# Tuning an antibody interface against a cyanobacterial aldolase

The target is keto-hydroxyglutarate-aldolase/keto-deoxy-phosphogluconate aldolase from Cyanophyceae.

Target sequence: MSNVQVSICIDDAHLSQIEQIAQKLQSSGMKVTQTLANIGIINGSISSEQLNHIAQIEGVETVERQQTYQLNPPSSHIQ

Starting Fv, with heavy chain (HC) and light chain (LC) each numbered sequentially: VH: EVQLVESGGGLVQPGGSLRLSCAASGFDIILRVIHWVRQAPGKGLEWVASIFPFLGSTSYADSVKGRFTISADTSKNTAYLQMNSLRAEDTAVYYCARTPGGFGLLVRGSGPFVYWGQGTLVTVSS VL: DIQMTQSPSSLSASVGDRVTITCRASQSIDIEAAWYQQKPGKAPKLLIYSERLYRSGVPSRFSGSRSGTDFTLTISSLQPEDFATYYCQQSDGGGTFTFGQGTKVEIK

This is the structural model for those sequences.
Amino acid sequence: MSNVQVSICIDDAHLSQIEQIAQKLQSSGMKVTQTLANIGIINGSISSEQLNHIAQIEGVETVERQQTYQLNPPSSHIQ
Amino acid sequence: EVQLVESGGGLVQPGGSLRLSCAASGFDIILRVIHWVRQAPGKGLEWVASIFPFLGSTSYADSVKGRFTISADTSKNTAYLQMNSLRAEDTAVYYCARTPGGFGLLVRGSGPFVYWGQGTLVTVSS
Amino acid sequence: DIQMTQSPSSLSASVGDRVTITCRASQSIDIEAAWYQQKPGKAPKLLIYSERLYRSGVPSRFSGSRSGTDFTLTISSLQPEDFATYYCQQSDGGGTFTFGQGTKVEIK
Repeated sequence: MSNVQVSICIDDAHLSQIEQIAQKLQSSGMKVTQTLANIGIINGSISSEQLNHIAQIEGVETVERQQTYQLNPPSSHIQ
Repeated sequence: EVQLVESGGGLVQPGGSLRLSCAASGFDIILRVIHWVRQAPGKGLEWVASIFPFLGSTSYADSVKGRFTISADTSKNTAYLQMNSLRAEDTAVYYCARTPGGFGLLVRGSGPFVYWGQGTLVTVSS
Repeated sequence: DIQMTQSPSSLSASVGDRVTITCRASQSIDIEAAWYQQKPGKAPKLLIYSERLYRSGVPSRFSGSRSGTDFTLTISSLQPEDFATYYCQQSDGGGTFTFGQGTKVEIK
């Protein structure tokens, strides 16, 4: 069981309802850490097994996982 | 709702130029990544170019780099693809597409293409 | 650049069949994959993103999975409206995008 850090992108038609959607996400097990209403983003964490459930909530356009970047990939397989 | 409407396609000779428009409605393009994707007749999809107008960031496929320029006029809520030095292999339906919303978390430009226009046909032929 | 090798290029199937389409990335790690459906004369439609997350309104018979650099789209019970061309797509996090060459699913 693992929690993942996610950003929930709210579709343009539901931007005015973002606080209500944040409450639905919390009821579905998401720990909401930030709501950026002006740009339609809800940040937080949730168990990986709940990802598809919250992706189906009305007004949720996409669920994006936060990713670790490497600034430069390894230069070759020899490294 | 969210709409993307392409225009400006047509018949043009090799070596010619053409400017495509992607008129957006239902959102402000300044906070969204806009893409051009083309599809040659009977072929698959090929990404062409992207723009994030807020940062002025652009990206191009190698096949069009140096010949095509993507731009945006946020006051008209419209993105453009200026195509110069056109070749027969540039013949395709050109779609504009948009990633999900959200400033800051889309700096990678890596999100899925959620909204698509209807496409505009460009034919490069003598 | 990351290449996406999609297989098969076409397949014939009957209504009710289980269909599996595979897309292999030429490089591993820190890529995300999406799947699109396209019908003739129409723009593509997003089905699945981040390998296994469904776009809202996508029927439950569609599922996606990932194993290493292999990405799979499965249709558990093919329906008449599923006859279309399917594309995988990746982004490398550096602002470029690559589509697989497509898989045409035809009625048998």

Every structure and outcome here comes from computing and comparing predicted complexes, and none is measured.

## The CDR-H3 loop and its neighbor CDR-L2

The first variant changes HC glycine 104 to glutamate in CDR-H3, where the glycine has no stable target contact. The predicted effect is weaker binding than in the starting design, which is the reference until a variant improves on it. The variant cannot be placed reliably on the target, so contacts offer no explanation. In this sequence context, the loop may depend on glycine's flexibility.

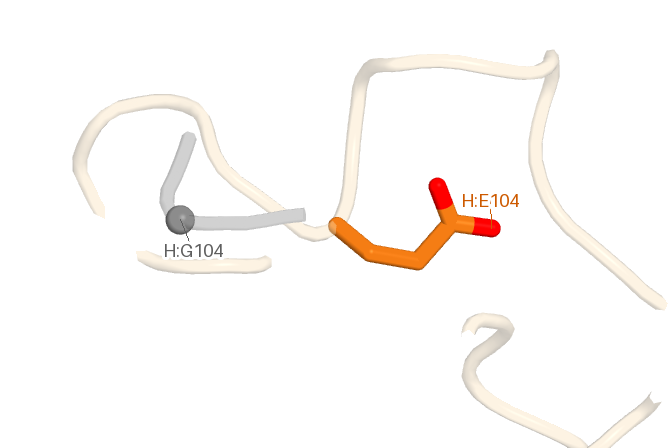
HC glycine 104 (gray) to glutamate (orange), overlaid on the reference pose, with no target residue (blue in other close-ups) near enough to draw. Throughout, dashed lines are the polar contacts of just the one model drawn; the text goes by what most predictions agree on, which may be fewer bonds.

HC Arg108, in the same loop, rests against target Tyr69. If arginine 108 to glycine is applied, binding is predicted to stay flat. The binder shifts and Gly108 makes no lasting contact, suggesting that the Tyr69 contact contributes little. The reference keeps arginine.

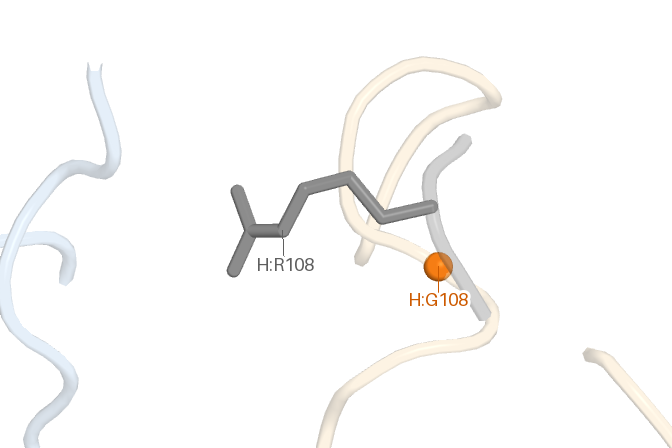
HC arginine 108 to glycine, with the reference overlaid on the new pose.

Next, the binder is changed by LC leucine 53 to isoleucine in CDR-L2, where the leucine lies against target Leu51 and Val63. No net effect on binding is predicted. Isoleucine reaches the same pair despite a shifted pose, so this hydrophobic patch seems to accept either shape. Leucine stays.

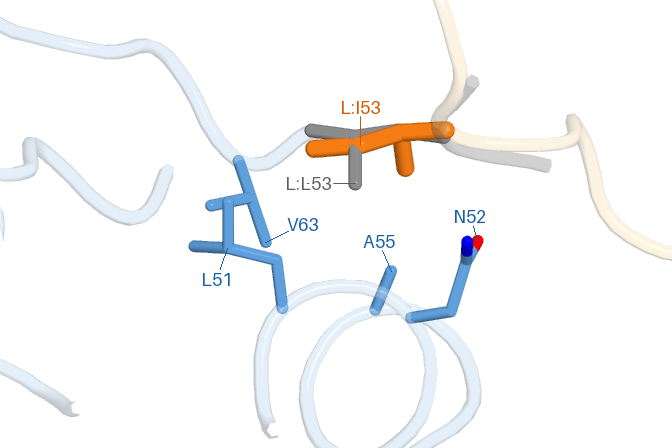
LC leucine 53 to isoleucine beside target Leu51, Asn52, Ala55 and Val63.

Back in CDR-H3, HC Gly102 grazes target Ile39 and Ile41. Changing glycine 102 to tyrosine is expected to make binding neither stronger nor weaker. The ring settles against Ile39, but the binder moves and HC Pro100 loses target Cys9. The gain and loss may cancel, and the reference stands.

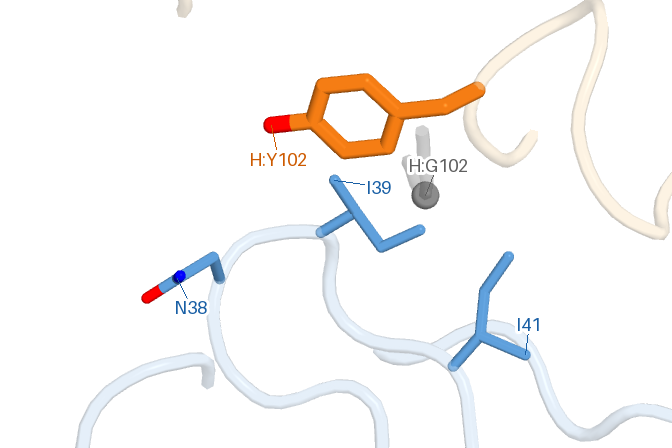
HC glycine 102 to tyrosine beside target Asn38, Ile39 and Ile41.

Another variant revisits the contact with target Tyr69, changing HC arginine 108 to aspartate. With this substitution, binding is expected to go down, and no reliable pose emerges. Since glycine is tolerated here, the trouble probably comes from adding aspartate, whose charge may suit this rather acidic target surface poorly.

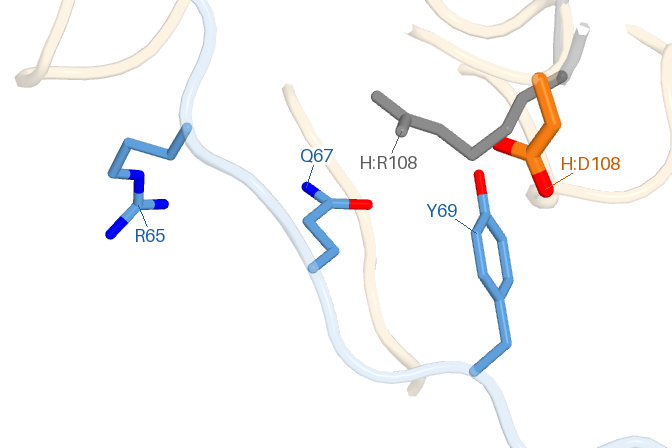
HC arginine 108 to aspartate, overlaid on the reference pose near target Arg65, Gln67 and Tyr69.

Four HC substitutions in CDR-H3 come together: arginine 98 to asparagine, proline 100 to histidine, phenylalanine 103 to valine and arginine 108 to threonine. Arg98 forms salt bridges with target Asp12 and Glu61, while Pro100 touches target Cys9 and Thr62, Phe103 target Ile39, and Arg108 target Tyr69. What follows for predicted binding is impairment, and the set is dropped. The pose is uncertain. Losing two salt bridges is a plausible cause, though no substitution is isolated.

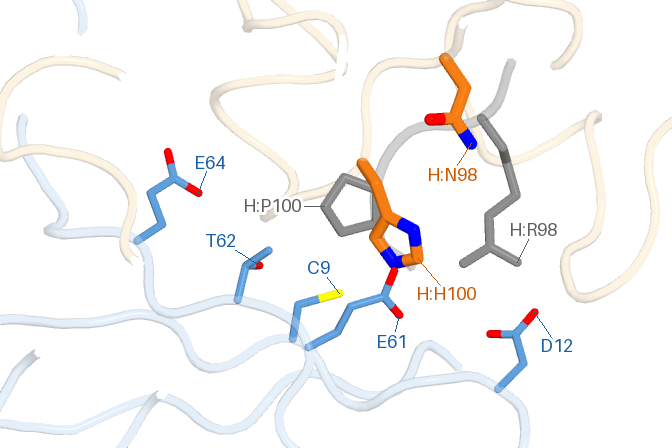
HC proline 100 to histidine and arginine 98 to asparagine near target Cys9, Asp12, Glu61, Thr62 and Glu64.

HC Val107, also in CDR-H3, has no lasting target contact. When valine 107 to glycine is applied, the predicted effect is stronger binding, and this variant becomes the reference. Gly107 only brushes target Leu71, and HC Val114 loses its contact with target Glu61. The contacts do not explain the gain; perhaps glycine lets the loop bend more comfortably.

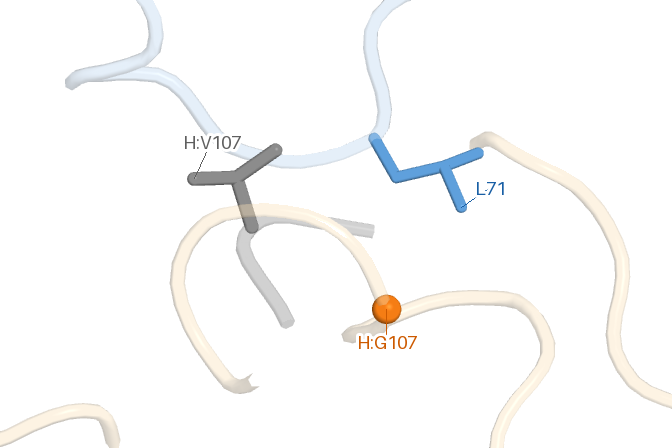
HC valine 107 to glycine near target Leu71, with the previous reference overlaid on the new pose.

## Across CDR-H2, CDR-H3 and CDR-L2

The next variant combines HC phenylalanine 52 to serine and leucine 55 to serine in CDR-H2 with glycine 102 to leucine and leucine 106 to isoleucine in CDR-H3. Leu55 grazes target His77, Gly102 grazes target Ile39 and Ile41, and the others lack stable contacts. If these changes are applied, predicted binding goes down, so none is kept.

Of the new residues, only HC Leu102 holds a contact, with target Ile39. As with tyrosine there, the pose moves and HC Pro100 loses target Cys9. That exchange is neutral with tyrosine, so it may not account for this decline.

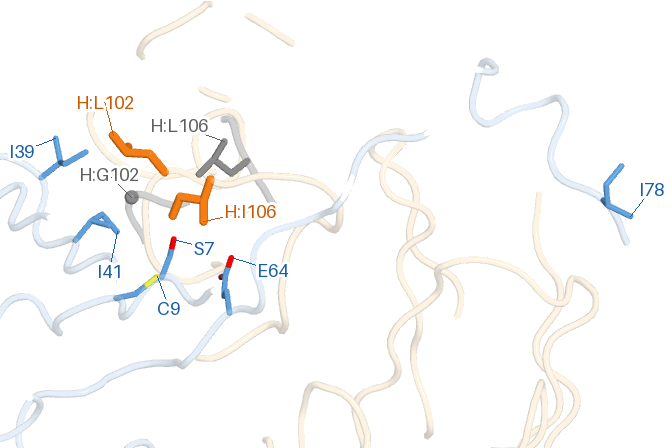
HC glycine 102 to leucine and leucine 106 to isoleucine near target Ser7, Cys9, Ile39, Ile41, Glu64 and Ile78.

In CDR-L2, LC Tyr54 makes backbone hydrogen bonds to target Asn52 and Gln56 and leans against that asparagine. The binder is changed by tyrosine 54 to leucine. Enhanced binding is predicted, making this the reference.

Both backbone bonds survive, though the packing is lost. In the shifted pose, HC Val114 regains target Glu61, LC Arg55 loses its bond to the Glu61 backbone, and LC Arg52 no longer sits close to target Arg65. Separating those positive charges may be the benefit.

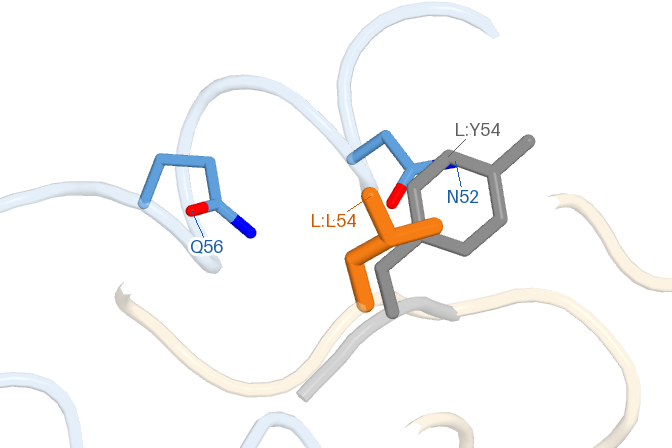
LC tyrosine 54 to leucine beside target Asn52 and Gln56.

HC Leu55 in CDR-H2 now lightly touches target Ser76. Changing leucine 55 to tyrosine is predicted to weaken binding, so leucine stays. Tyrosine finds no stable partner, and HC Gly101 loses its backbone hydrogen bond to target Glu61 as the binder moves. The larger ring may act indirectly, through the pose.

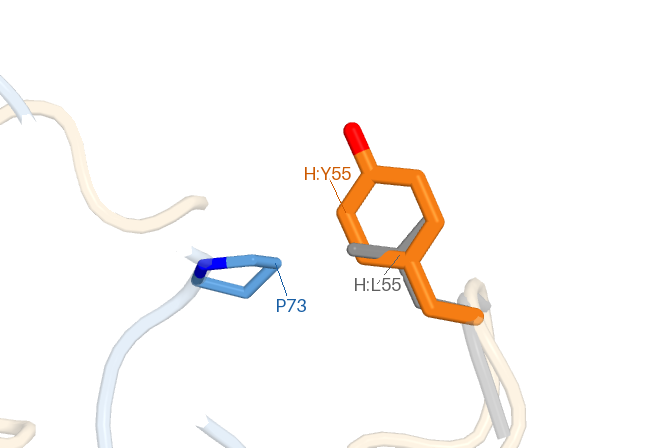
HC leucine 55 to tyrosine near target Pro73, with the reference overlaid on the new pose.

A variant spanning CDR-H3 and CDR-L2 changes HC glycine 104 to glutamate, HC leucine 105 to phenylalanine, LC arginine 52 to aspartate and LC serine 56 to tryptophan. Neither old HC residue has a stable contact. LC Arg52 makes a backbone hydrogen bond to target Asn52, and LC Ser56 skims target Ala55 and Gln56. If all four are applied, binding is predicted to go up, and they enter the reference.

LC Asp52 keeps the backbone bond and adds a salt bridge to target Arg65. LC Trp56 lies against target Gln56 and Glu58 and hydrogen-bonds to the Gln56 backbone. With the pose shifted, HC Phe105 meets target Ile39, HC Pro100 meets target Glu61, and target Glu64 gains packing from HC Leu106 and a salt bridge from HC Arg108.

Matched charges and broader packing probably help, but the credit belongs to the set. HC Glu104, unfavorable alone in the starting design, has no stable contact and may simply be tolerated here.

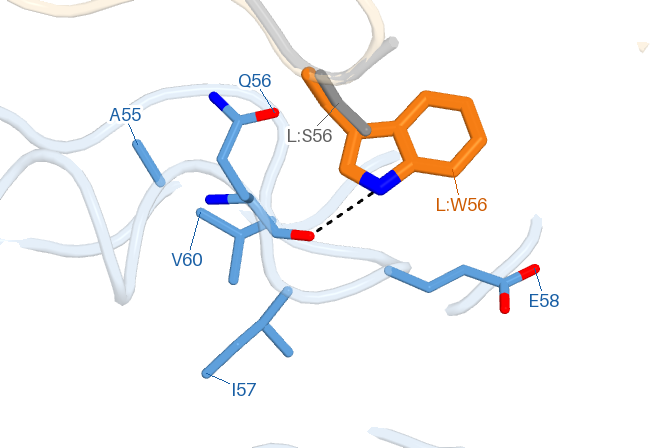
LC serine 56 to tryptophan beside target Ala55, Gln56, Ile57, Glu58 and Val60.

## CDR-H1 and the light-chain surface

HC Val33 in CDR-H1 makes no persistent target contact. The binder is changed by valine 33 to tryptophan, and what follows for predicted binding is enhancement. This variant becomes the reference.

Trp33 has no stable target contact either, but the pose changes. HC Glu104 and Phe105 gain backbone hydrogen bonds to target Glu64, against which Glu104 also packs. HC Pro100 loses target Cys9 and Glu61, and HC Phe103 loses target Glu64. The bulky ring may be supporting a different arrangement of CDR-H3.

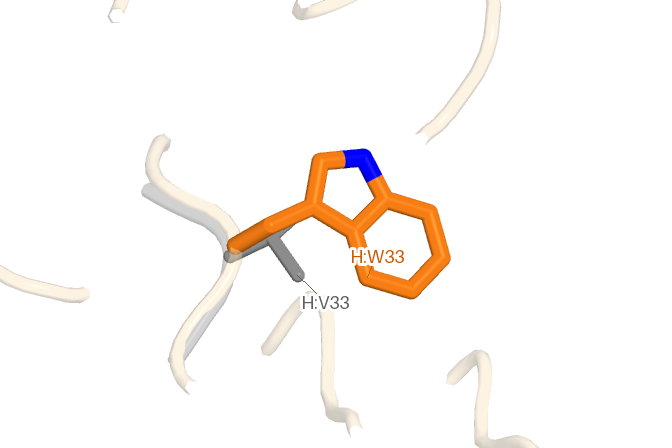
HC valine 33 to tryptophan, with the previous reference overlaid on the new pose.

LC Ser91 in CDR-L3 also lacks a stable target contact. For serine 91 to alanine, the expected effect is weaker binding, so serine is retained. Alanine gains no contact. LC Tyr49 adds packing against target Val63, but HC Phe105 loses its backbone bond to target Glu64. The serine hydroxyl may help position CDR-H3.

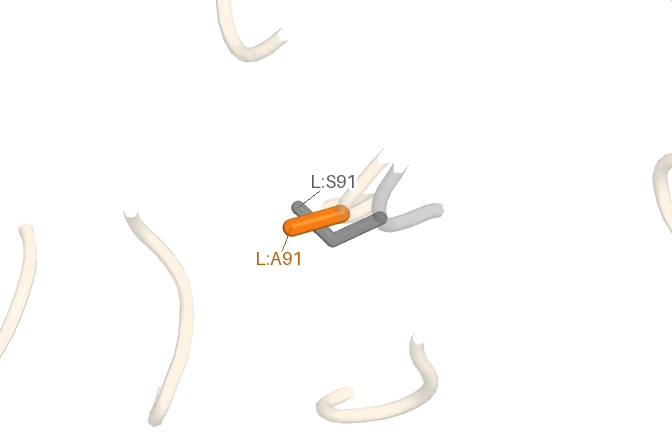
LC serine 91 to alanine, with no target residue near enough to draw.

Four LC substitutions follow: aspartate 30 to glutamate in CDR-L1, tyrosine 49 to leucine in the framework, aspartate 52 to asparagine in CDR-L2 and glycine 95 to glutamine in CDR-L3. Asp30 has no stable contact, while Tyr49 touches target Thr62 and hydrogen-bonds to the target Val63 backbone. Asp52 pairs with target Arg65, and Gly95 grazes target Ser76. If these are applied, predicted binding falls steeply, and the reference stands.

LC Leu49 still touches Thr62 but has no hydroxyl for the Val63 bond, and LC Asn52 reduces the salt bridge to a hydrogen bond. LC Glu30 reaches target Tyr69, while LC Gln95 finds no partner. In the altered pose, HC Phe103 gains target Ser7, Cys9 and Glu64, but HC Val2 loses target Asp12 and HC Glu104 loses target Glu64. The added packing apparently cannot replace the lost polar interactions, though no single substitution can be blamed.

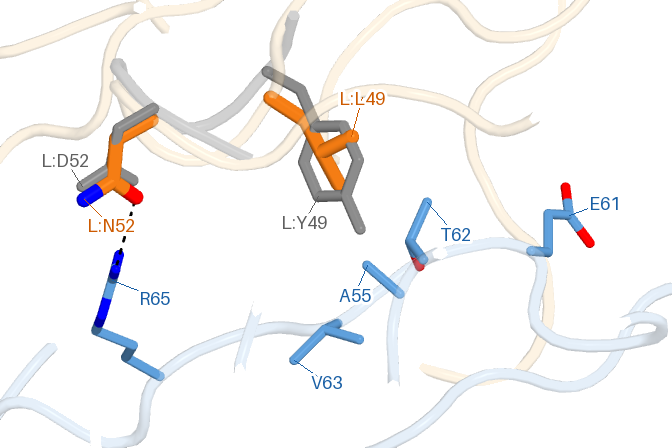
LC tyrosine 49 to leucine and aspartate 52 to asparagine near target Ala55, Glu61, Thr62, Val63 and Arg65.

The binder is next changed by LC isoleucine 31 to glycine, at a CDR-L1 position without stable target contacts. No net effect on binding is expected. Glycine makes no lasting contact either, suggesting that this side chain matters little to the interface. Isoleucine stays.

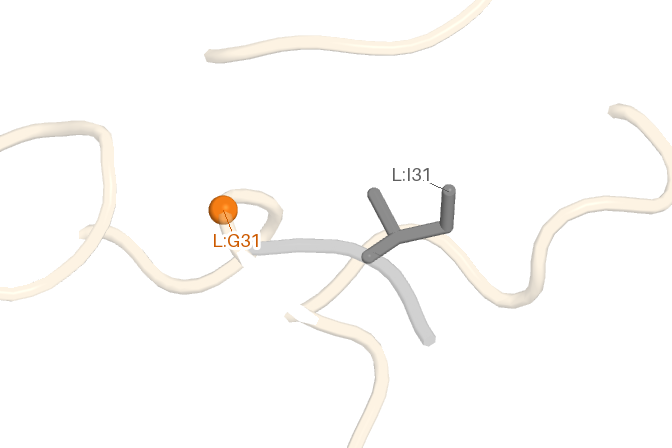
LC isoleucine 31 to glycine, with the reference overlaid on the new pose.

LC Gly94 in CDR-L3 makes a backbone hydrogen bond to target Ser76. Changing glycine 94 to proline is predicted to leave binding about the same, so glycine remains. The bond disappears with proline, which has no backbone amide hydrogen, and so appears dispensable.

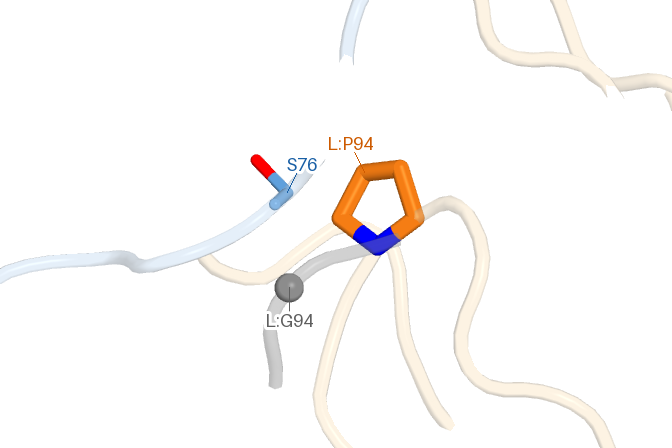
LC glycine 94 to proline near target Ser76, with the reference overlaid on the new pose.

## The interface as a whole

The best design carries HC Trp33, Glu104, Phe105 and Gly107 with LC Asp52, Leu54 and Trp56. It is predicted to bind far better than the starting design, and its interface is modelled with confidence.

Its sequence is: VH: EVQLVESGGGLVQPGGSLRLSCAASGFDIILRWIHWVRQAPGKGLEWVASIFPFLGSTSYADSVKGRFTISADTSKNTAYLQMNSLRAEDTAVYYCARTPGGFEFLGRGSGPFVYWGQGTLVTVSS VL: DIQMTQSPSSLSASVGDRVTITCRASQSIDIEAAWYQQKPGKAPKLLIYSEDLLRWGVPSRFSGSRSGTDFTLTISSLQPEDFATYYCQQSDGGGTFTFGQGTKVEIK

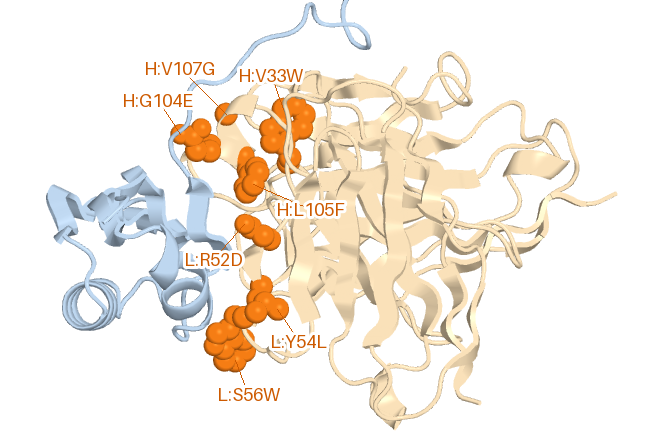
The final complex, with the target pale blue, the binder pale orange and side chains that differ from the start as orange spheres.

On the HC side, the predictions favor positive side chains facing target acids: Arg32 and Arg98 at target Asp12, with Arg98 also reaching target Glu61. HC Gly101 and Tyr115 add hydrogen bonds to Glu61, and HC Glu104 and Phe105 make backbone bonds to target Glu64. A bulky HC Trp33, a flexible HC Gly107 and the hydroxyl of LC Ser91 are preferred, probably because they shape CDR-H3.

On the LC side, the favored combination has tyrosine at 49 for the target Val63 backbone, an acid at 52 opposite target Arg65, and a branched hydrophobic residue at 53 for target Leu51 and Val63. Leucine is preferred to tyrosine at 54, and tryptophan at 56 covers target Gln56 and Glu58.

The predictions argue against aspartate at HC 108, tyrosine at HC 55, and combinations that strip the polar contacts of HC Arg98 or of LC Tyr49 and Asp52. Extra bulk at HC 102 reaches target Ile39 but brings no predicted gain.